# Designing a minibinder against a VRR-NUC domain-containing protein

The target is a VRR-NUC domain-containing protein from Bacteroidales.

Target sequence: MRKKQTTPQSESQIQHSCLTWFRHQYPFLSRMLFAVPNGGKRDSRTGAQMKYEGVLRGVADLILLVPKKGFASLCIEMKTPMGKQREEQIEWQREAEKYRNKYVICRSLQDFMNEVNSYLR

Starting binder sequence: NELKEAKKEAKKLFKEHKKEIFKIFLKNGFDAKATKSIFATIESMKSDKLFKRLYEILVDLFVDDDDELSDEDIQEYVIEILEIVDEVRAELQ

Backbone model:
């Protein structure tokens, strides 16, 4: 008999669930939602290599590159329920919003589904 | 054998609970069109190993009553089903 999961989900696990849901609910837009390599802790590149390649810390985790509702795109930051934005993320959010992108923080698959459906419908 | 028996039981459970599974998907962010596409893929499955995974999920949802299932628990099972569907579709590419 399988045991129910009692361990809180990581940001990576929540993000995986969100991407999985999106590909099945919006299959024709599957290439327009993508993760941004932002130099997180699983990134094996050096700081110099990341700078050389243009990696920018603080960028949202996912971008839905579909203009809607007067916005150029939907920028999605994934957080655990207890996670807080870092200063770099707050600064990037301000710039993204200045240039007419919508920025949201999602702390669960449910948050993500609500924000994406609201944006696209 | 064990895999073939799991396949037979998974098919039986899926058919028996098809309407309830459909409602679960609708409650978890899917429209009817997406749900029908997901179901068509499940109904075309042939892999004994994937049927065993589906069987385990369906037992947890509809047969075992040890614990109350939260909305979050059900969402996790929905994602697991979608991962099976992903594997079926990947085999066609």
């Amino acid at each position: 008999m399988r045991k129910k999961q009692t361990t809180p989900q990581s940001e990576s696990q929540i993000q995986h669930s969100c991407l999985t849901w999106f590909r099945h609910q919006y299959p024709f837009l599957s290439r327009m939602l993508f993760a941004v390599p932002n130099g997180g802790k699983r990134d094996s590149r050096t700081g110099a290599q990341m700078k050389y390649e243009g990696v920018l810390r603080g960028v949202a985790d996912l971008i839905l590159l579909v203009p809607k509702k007067g916005f150029a795109s939907l920028c999605i930051e994934m957080k655990t329920p207890m996670g807080k934005q870092r200063e770099e993320q707050i600064e990037w959010q301000r710039e993204a919003e200045k240039y007419r992108n919508k920025y949201v923080i999602c702390r669960s698959l449910q948050d993500f589904m609500n924000e994406v459906n609201s944006y696209l419908r | 054998n064990e895999l073939k028996e799991a396949k037979k039981e998974a098919k039986k459970l899926f058919k028996e609970h098809k309407k309830e599974i459909f409602k679960i998907f609708l409650k978890n962010g899917f429209d009817a069109k997406a749900t029908k596409s997901i179901f068509a893929t499940i109904e075309s499955m042939k892999s004994d190993k994937l049927f065993k995974r589906l069987y385990e999920i369906l037992v947890d949802l509809f047969v075992d009553d040890d614990d109350e299932l939260s909305d979050e628990d059900i969402q996790e099972y929905v994602i697991e089903i979608l991962e099976i569907v992903d594997e079926v579709r990947a085999e066609l590419q």

Structures and outcomes alike are computed rather than measured, with each effect judged by comparing predicted interfaces.

Round 1. The binder mutation S70->T performs on a par with the starting design in silico. Position 70 lies in a loop, where neither serine nor the slightly bulkier threonine keeps a steady contact with the target. Binder E56 comes to rest against target R2, but this brings no evident benefit. The starting design remains the parent sequence, meaning the best design so far and the one on which the next round is built.

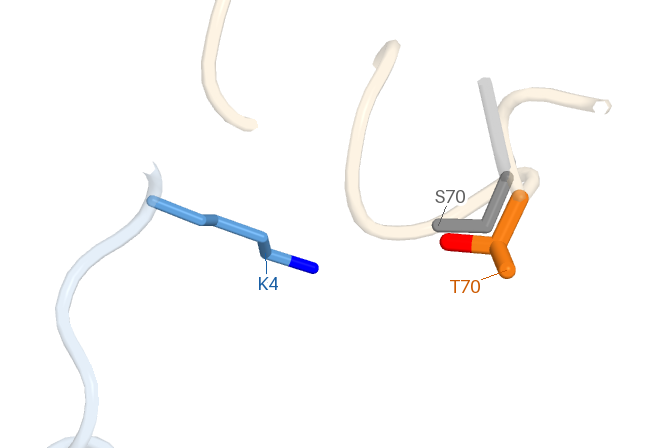
The S70->T site and target K4, with the old side chain in gray, the new one in orange and the target in blue. Dashes in these pictures mark polar contacts in a single prediction; the text follows the consensus of the predictions, so the two can differ.

Round 2. With E76->D/Y77->L, both in binder helix 4, the design matches the parent sequence in silico. Binder E76 lies against target Q5, whereas aspartate, with the same charge and one carbon less, only grazes target Q9. Binder Y77 merely brushes target R2 and K4, and leucine keeps a faint contact with R2. Neither the Q5 contact nor the aromatic ring appears to contribute much, and the pair is not kept.

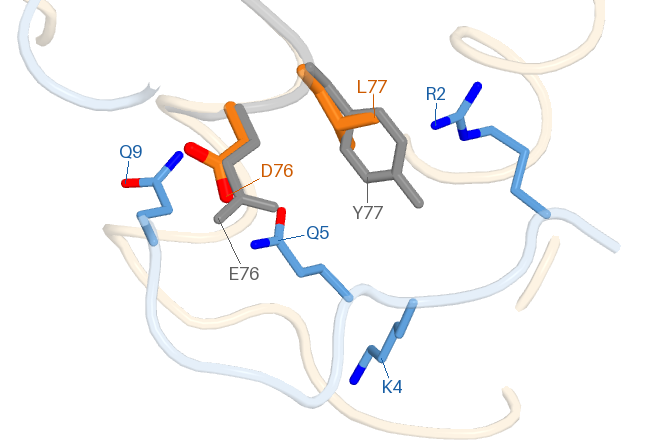
The E76->D/Y77->L mutations, with target R2, K4, Q5 and Q9.

Round 3. The pair F30->Q/Q75->E leaves computed performance about where it was. F30, in a binder loop, rests against target W21, H24 and Q25. Glutamine there keeps the H24 contact and hydrogen bonds to the backbone of Q25, but gives up W21. Binder D31 also takes over from binder A34 in packing against Q25. In helix 4, binder E75 still leans on target L109 but lacks the hydrogen bond that Q75 makes to target Q110. The gains and losses may offset one another, and the parent sequence stands.

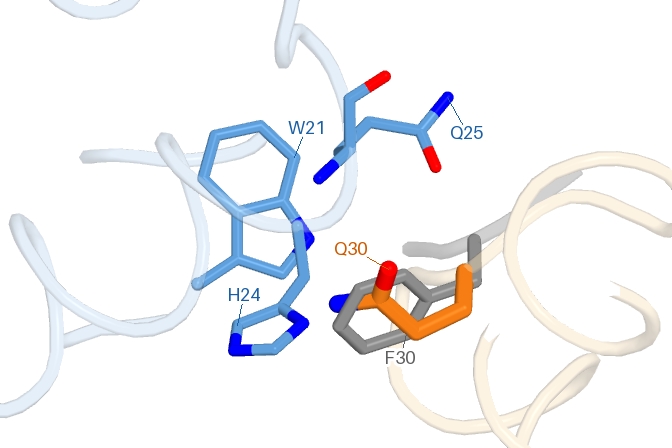
The F30->Q mutation beside target W21, H24 and Q25.

Round 4. N28->F/F30->Y neither outperforms nor underperforms the parent sequence in silico. At position 28 in binder helix 1, phenylalanine only skims target W21 and M113, as asparagine does, so the added hydrophobic surface seems to go unused. Tyrosine at position 30 holds on to target W21 and H24 but not Q25. Also lost are the packing of binder A34 and D60 against target Q25 and R2, respectively, and the hydrogen bond from binder Q75 to target Q110. These contacts therefore look dispensable, and neither mutation is carried forward.

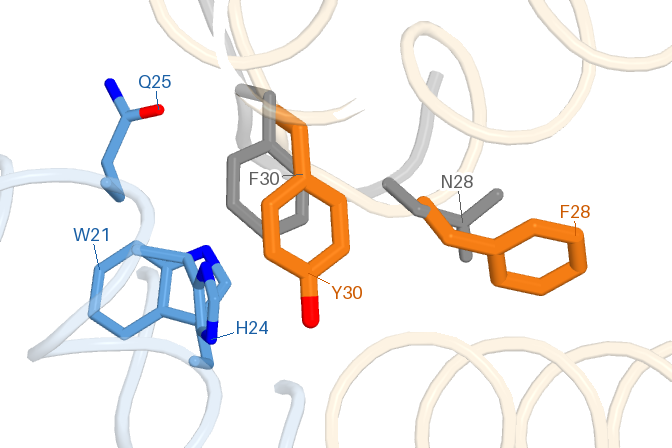
The N28->F/F30->Y mutations, with target W21, H24 and Q25.

Round 5. The F30->H/I38->H variant underperforms the parent sequence in silico by a wide margin and is dropped. The binder can no longer be placed on the target with confidence, so there are no new contacts to interpret. In the parent sequence, F30 covers target W21, H24 and Q25, while I38 in binder helix 2 lightly touches H24. Replacing two hydrophobic side chains with more polar histidines may disturb this patch or the binder's own packing, but the two effects cannot be separated.

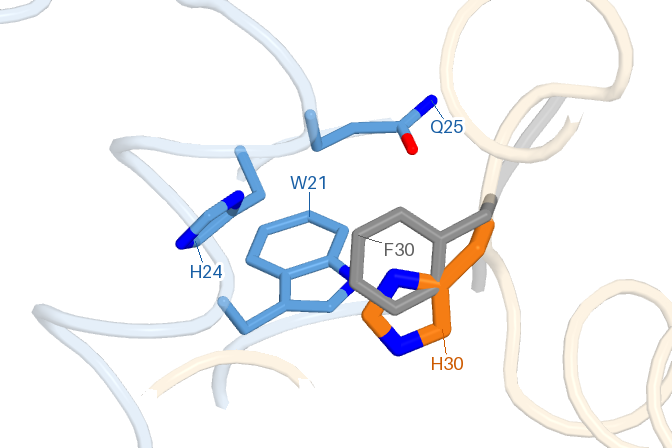
The F30->H site, shown with target W21, H24 and Q25.

Round 6. A34->Q/R89->K underperforms in silico, so the parent sequence stays. In binder helix 2, the small A34 sits against target Q25, and the longer glutamine instead hydrogen bonds to that residue's backbone. The neighbouring binder loop changes its contacts: D31 loses both its backbone and side-chain hydrogen bonds to Q25, and the backbone of G29 switches from target W21 to Q25. In binder helix 4, I79 gains a contact with W21, while K89 lacks the slight touch that R89 has on target H24. Disruption of the loop's hydrogen bonds is a plausible cause, although neither mutation is tested alone.

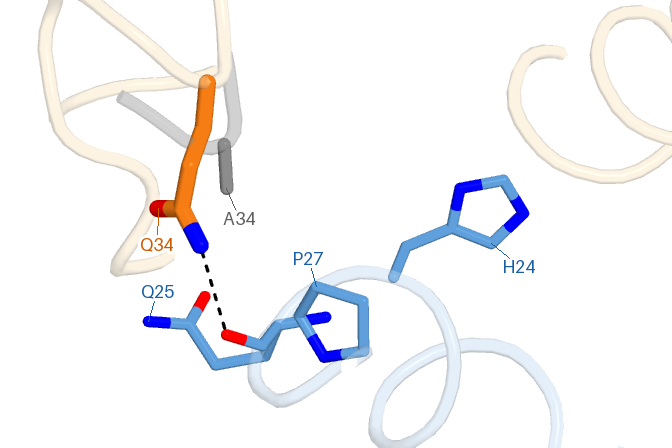
The A34->Q mutation near target H24, Q25 and P27.

Round 7. On its own, E76->N comes out level with the parent sequence in silico and is not retained. Like aspartate in round 2, asparagine in this helix 4 position leaves target Q5 and only just reaches target Q9. The negative charge thus seems unnecessary, and a short side chain offers no apparent advantage whether charged or neutral.

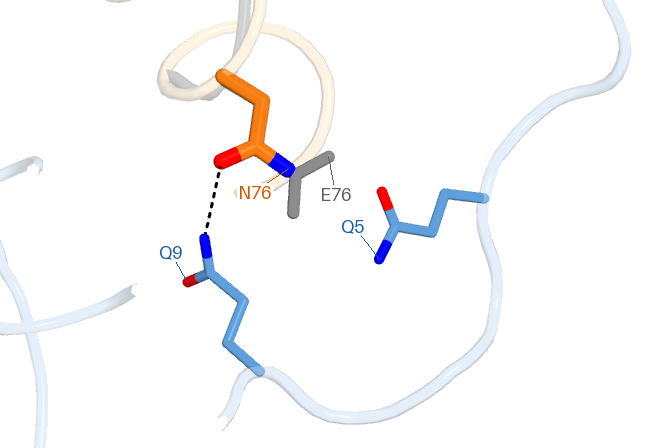
The E76->N mutation, with target Q5 and Q9.

Round 8. D60->A makes no appreciable difference in silico. D60, in binder helix 3, lies against target R2, and alanine keeps only a trace of that contact. An acid beside an arginine can look important, yet removing the carboxylate has no clear cost. This suggests that the pairing adds little to predicted binding, and the parent sequence is unchanged.

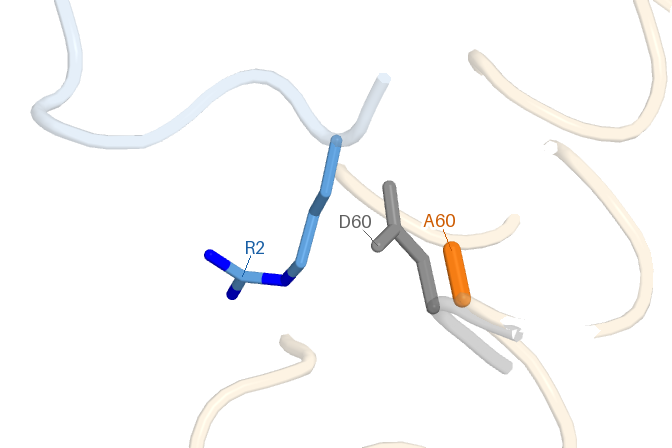
The D60->A mutation and target R2.

Round 9. With F30->T/D31->Q, the design heavily underperforms the parent sequence in silico and is set aside. Threonine is small and branched close to the backbone, and it scarcely reaches target W21 and Q25, where phenylalanine covers both along with H24. Next along the loop, binder Q31 keeps the backbone hydrogen bond to target Q25 but replaces the side-chain bond with simple packing. Binder helix 4 also loses the contact of Q75 with target L109 and the salt bridge of D86 with target R23. Since Q30 is tolerated without touching W21, the damage may come from losing the H24 contact and the polar grip of D31 as well.

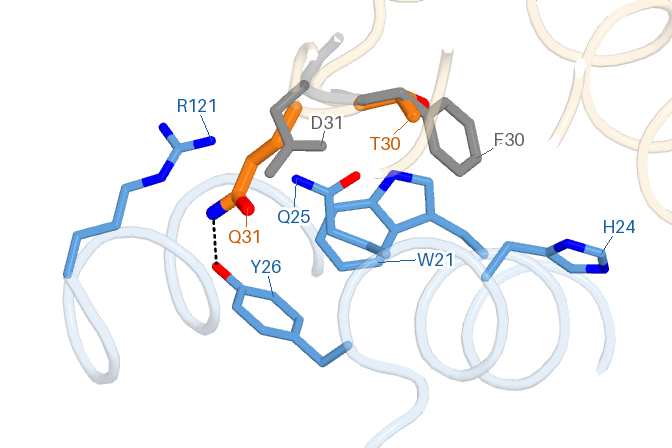
The F30->T/D31->Q mutations, with target W21, H24, Q25, Y26 and R121.

Round 10. G29->Q/E76->Q outperforms the parent sequence in silico. Glycine at loop position 29 offers only a backbone hydrogen bond to target W21. Glutamine lays its side chain against target W21 and M113 and hydrogen bonds to target N114 and N117, so its nonpolar stem and polar tip suit this mixed surface. In helix 4, binder Q76 trades packing against target Q5 for a hydrogen bond to target Q9, which the shorter aspartate and asparagine only graze. Either mutation could contribute, and both enter the new parent sequence.

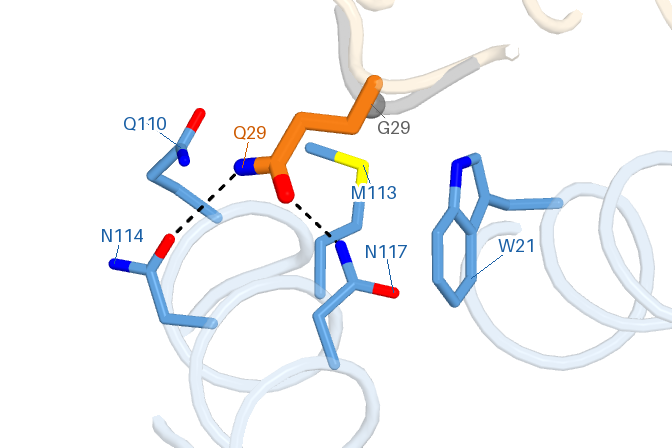
The G29->Q mutation among target W21, Q110, M113, N114 and N117.

Round 11. The single mutation L82->Y sharply underperforms the new parent sequence in silico and is discarded. L82, in binder helix 4, nestles against T20 and H24 on a target helix. With tyrosine, no reliable arrangement of the complex is predicted. The likely explanation is that a space suited to leucine cannot take a longer, rigid ring with a polar hydroxyl.

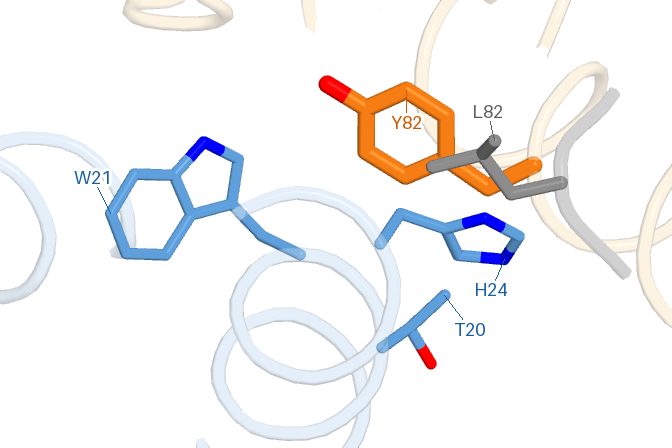
The L82->Y site, with target T20, W21 and H24.

Round 12. The combination Q29->G/E68->P underperforms in silico. Returning to glycine removes the side-chain contacts with target W21, M113, N114 and N117, leaving a backbone hydrogen bond to W21. Binder N28 also loses its own backbone bond to W21. Loop position 68 of the binder has no lasting target contact as either glutamate or proline. Because Q76 is still present, the result points to Q29 as an important part of the gain in round 10, though proline could have its own effect on loop shape. The parent sequence keeps Q29 and E68.

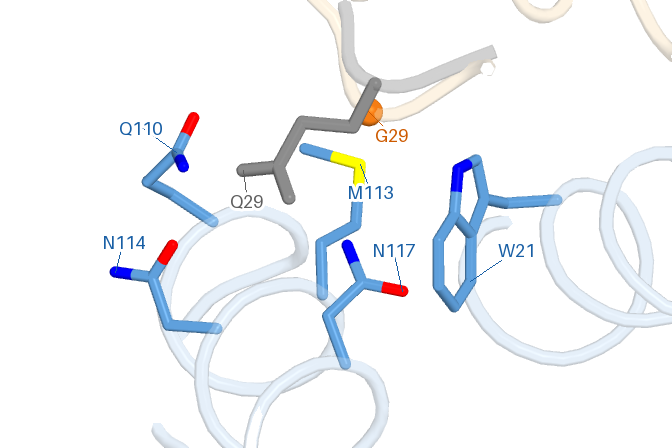
The Q29->G mutation, with target W21, Q110, M113, N114 and N117.

Round 13. D65->K ties, roughly, with the parent sequence in silico and is not adopted. The mutation reverses a charge in a binder loop, but neither side chain engages the target consistently. With no steady partner across the interface, the sign of this charge seems to matter little.

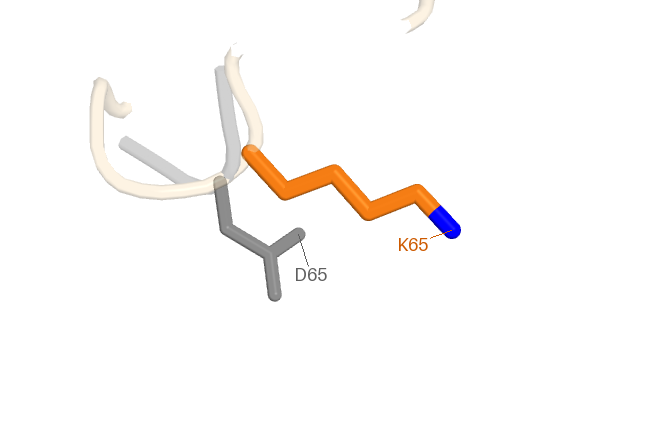
The D65->K mutation, with no target residue near enough to be drawn.

Round 14. After D73->E, computed performance is essentially unchanged. In the parent sequence, D73 in binder helix 4 has no stable target contact, while the longer glutamate reaches target K4 and rests against it. As in round 8, a contact with the target's N-terminal segment appears to count for little, and the mutation is not kept.

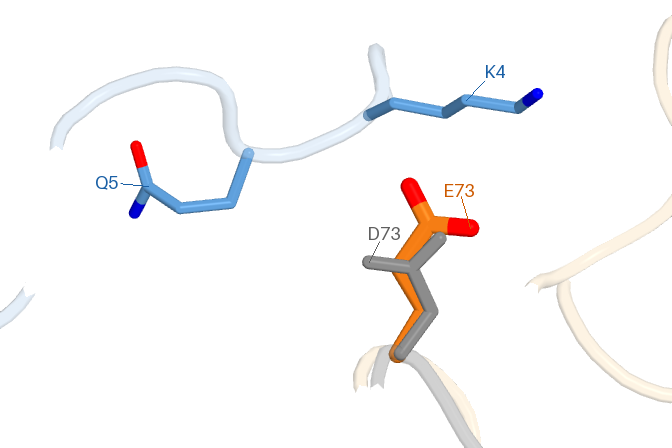
The D73->E mutation beside target K4 and Q5.

Round 15. A design carrying F30->L outperforms the parent sequence in silico and replaces it. Leucine touches the same target residues as phenylalanine, namely W21, H24 and Q25, and the differences appear around it. Binder Q29 gains a backbone hydrogen bond to W21, binder D31 adds packing against Q25, and binder L82 gains a backbone hydrogen bond to H24. The improvement belongs to this one mutation. A reasonable inference is that leucine covers the patch with less bulk, letting both the loop and helix 4 settle more closely.

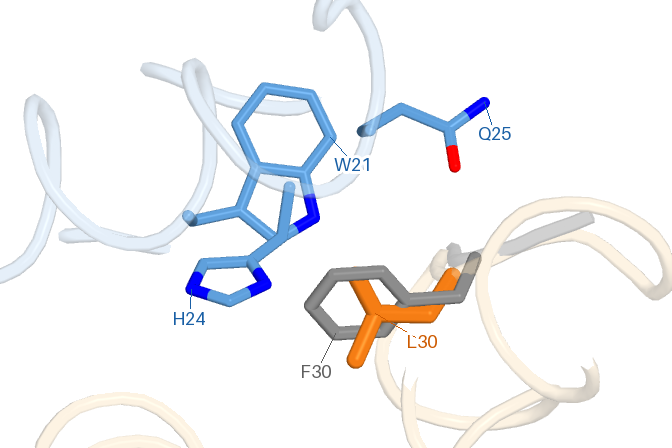
The F30->L mutation, with target W21, H24 and Q25.

Round 16. L30->M/D86->H underperforms the parent sequence in silico by a large amount and is not carried forward. Methionine in the binder loop preserves the contacts with target W21, H24 and Q25. In helix 4, binder D86 both hydrogen bonds to target H24 and packs against it, whereas histidine does neither and lies against target R23. The contacts make the loss of the aspartate the likelier cause, but a cost from the more flexible methionine cannot be excluded.

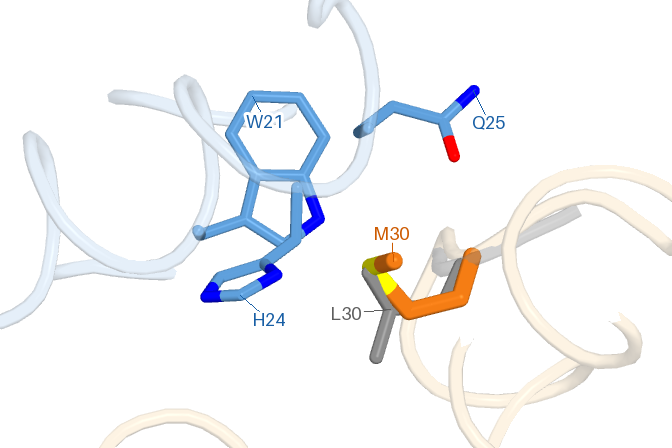
The L30->M mutation next to target W21, H24 and Q25.

The best design overall is that of round 15, which carries G29->Q/F30->L/E76->Q. It far outperforms the starting design in silico, and its interface is predicted with confidence.

Final binder sequence: NELKEAKKEAKKLFKEHKKEIFKIFLKNQLDAKATKSIFATIESMKSDKLFKRLYEILVDLFVDDDDELSDEDIQQYVIEILEIVDEVRAELQ

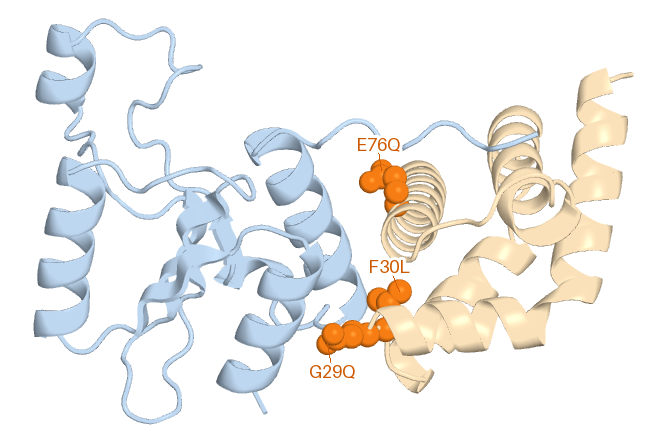
The whole final complex, with the target in pale blue, the binder in pale orange and the side chains changed by G29->Q/F30->L/E76->Q as orange spheres.

The predictions favor a binder that grips the target helix from H16 to Q25 with two elements. The first is binder segment 28 to 31, whose backbone hydrogen bonds to target W21 and Q25. Position 29 does well with glutamine, long enough to lie across target W21 and M113 and bond to N114 and N117. Position 30 does best with the medium-sized, hydrophobic leucine, although aromatic residues and glutamine are tolerated in the combinations tried. Aspartate at 31 supplies a side-chain hydrogen bond to target Q25.

The second element is binder helix 4. Here the favored design has aliphatic side chains at I79, L82 and V85, which together cover target S17, T20, H24 and L109. Polar residues flank them, with binder E83 bonding to target H16, D86 to target H24 and Q76 to target Q9. Positions 79, 83 and 85 are never varied, and the separate value of Q76 is unresolved.

The predictions disfavor tyrosine at binder position 82 most directly. They also argue against the pairs F30->H/I38->H, F30->T/D31->Q and L30->M/D86->H and, less strongly, A34->Q/R89->K and Q29->G/E68->P, all of which alter residues facing target W21, H24 or Q25. The mutations tried at binder positions 60, 65, 70, 73 and 77, which meet the target's N-terminal segment or make no steady contact, leave predicted binding about the same.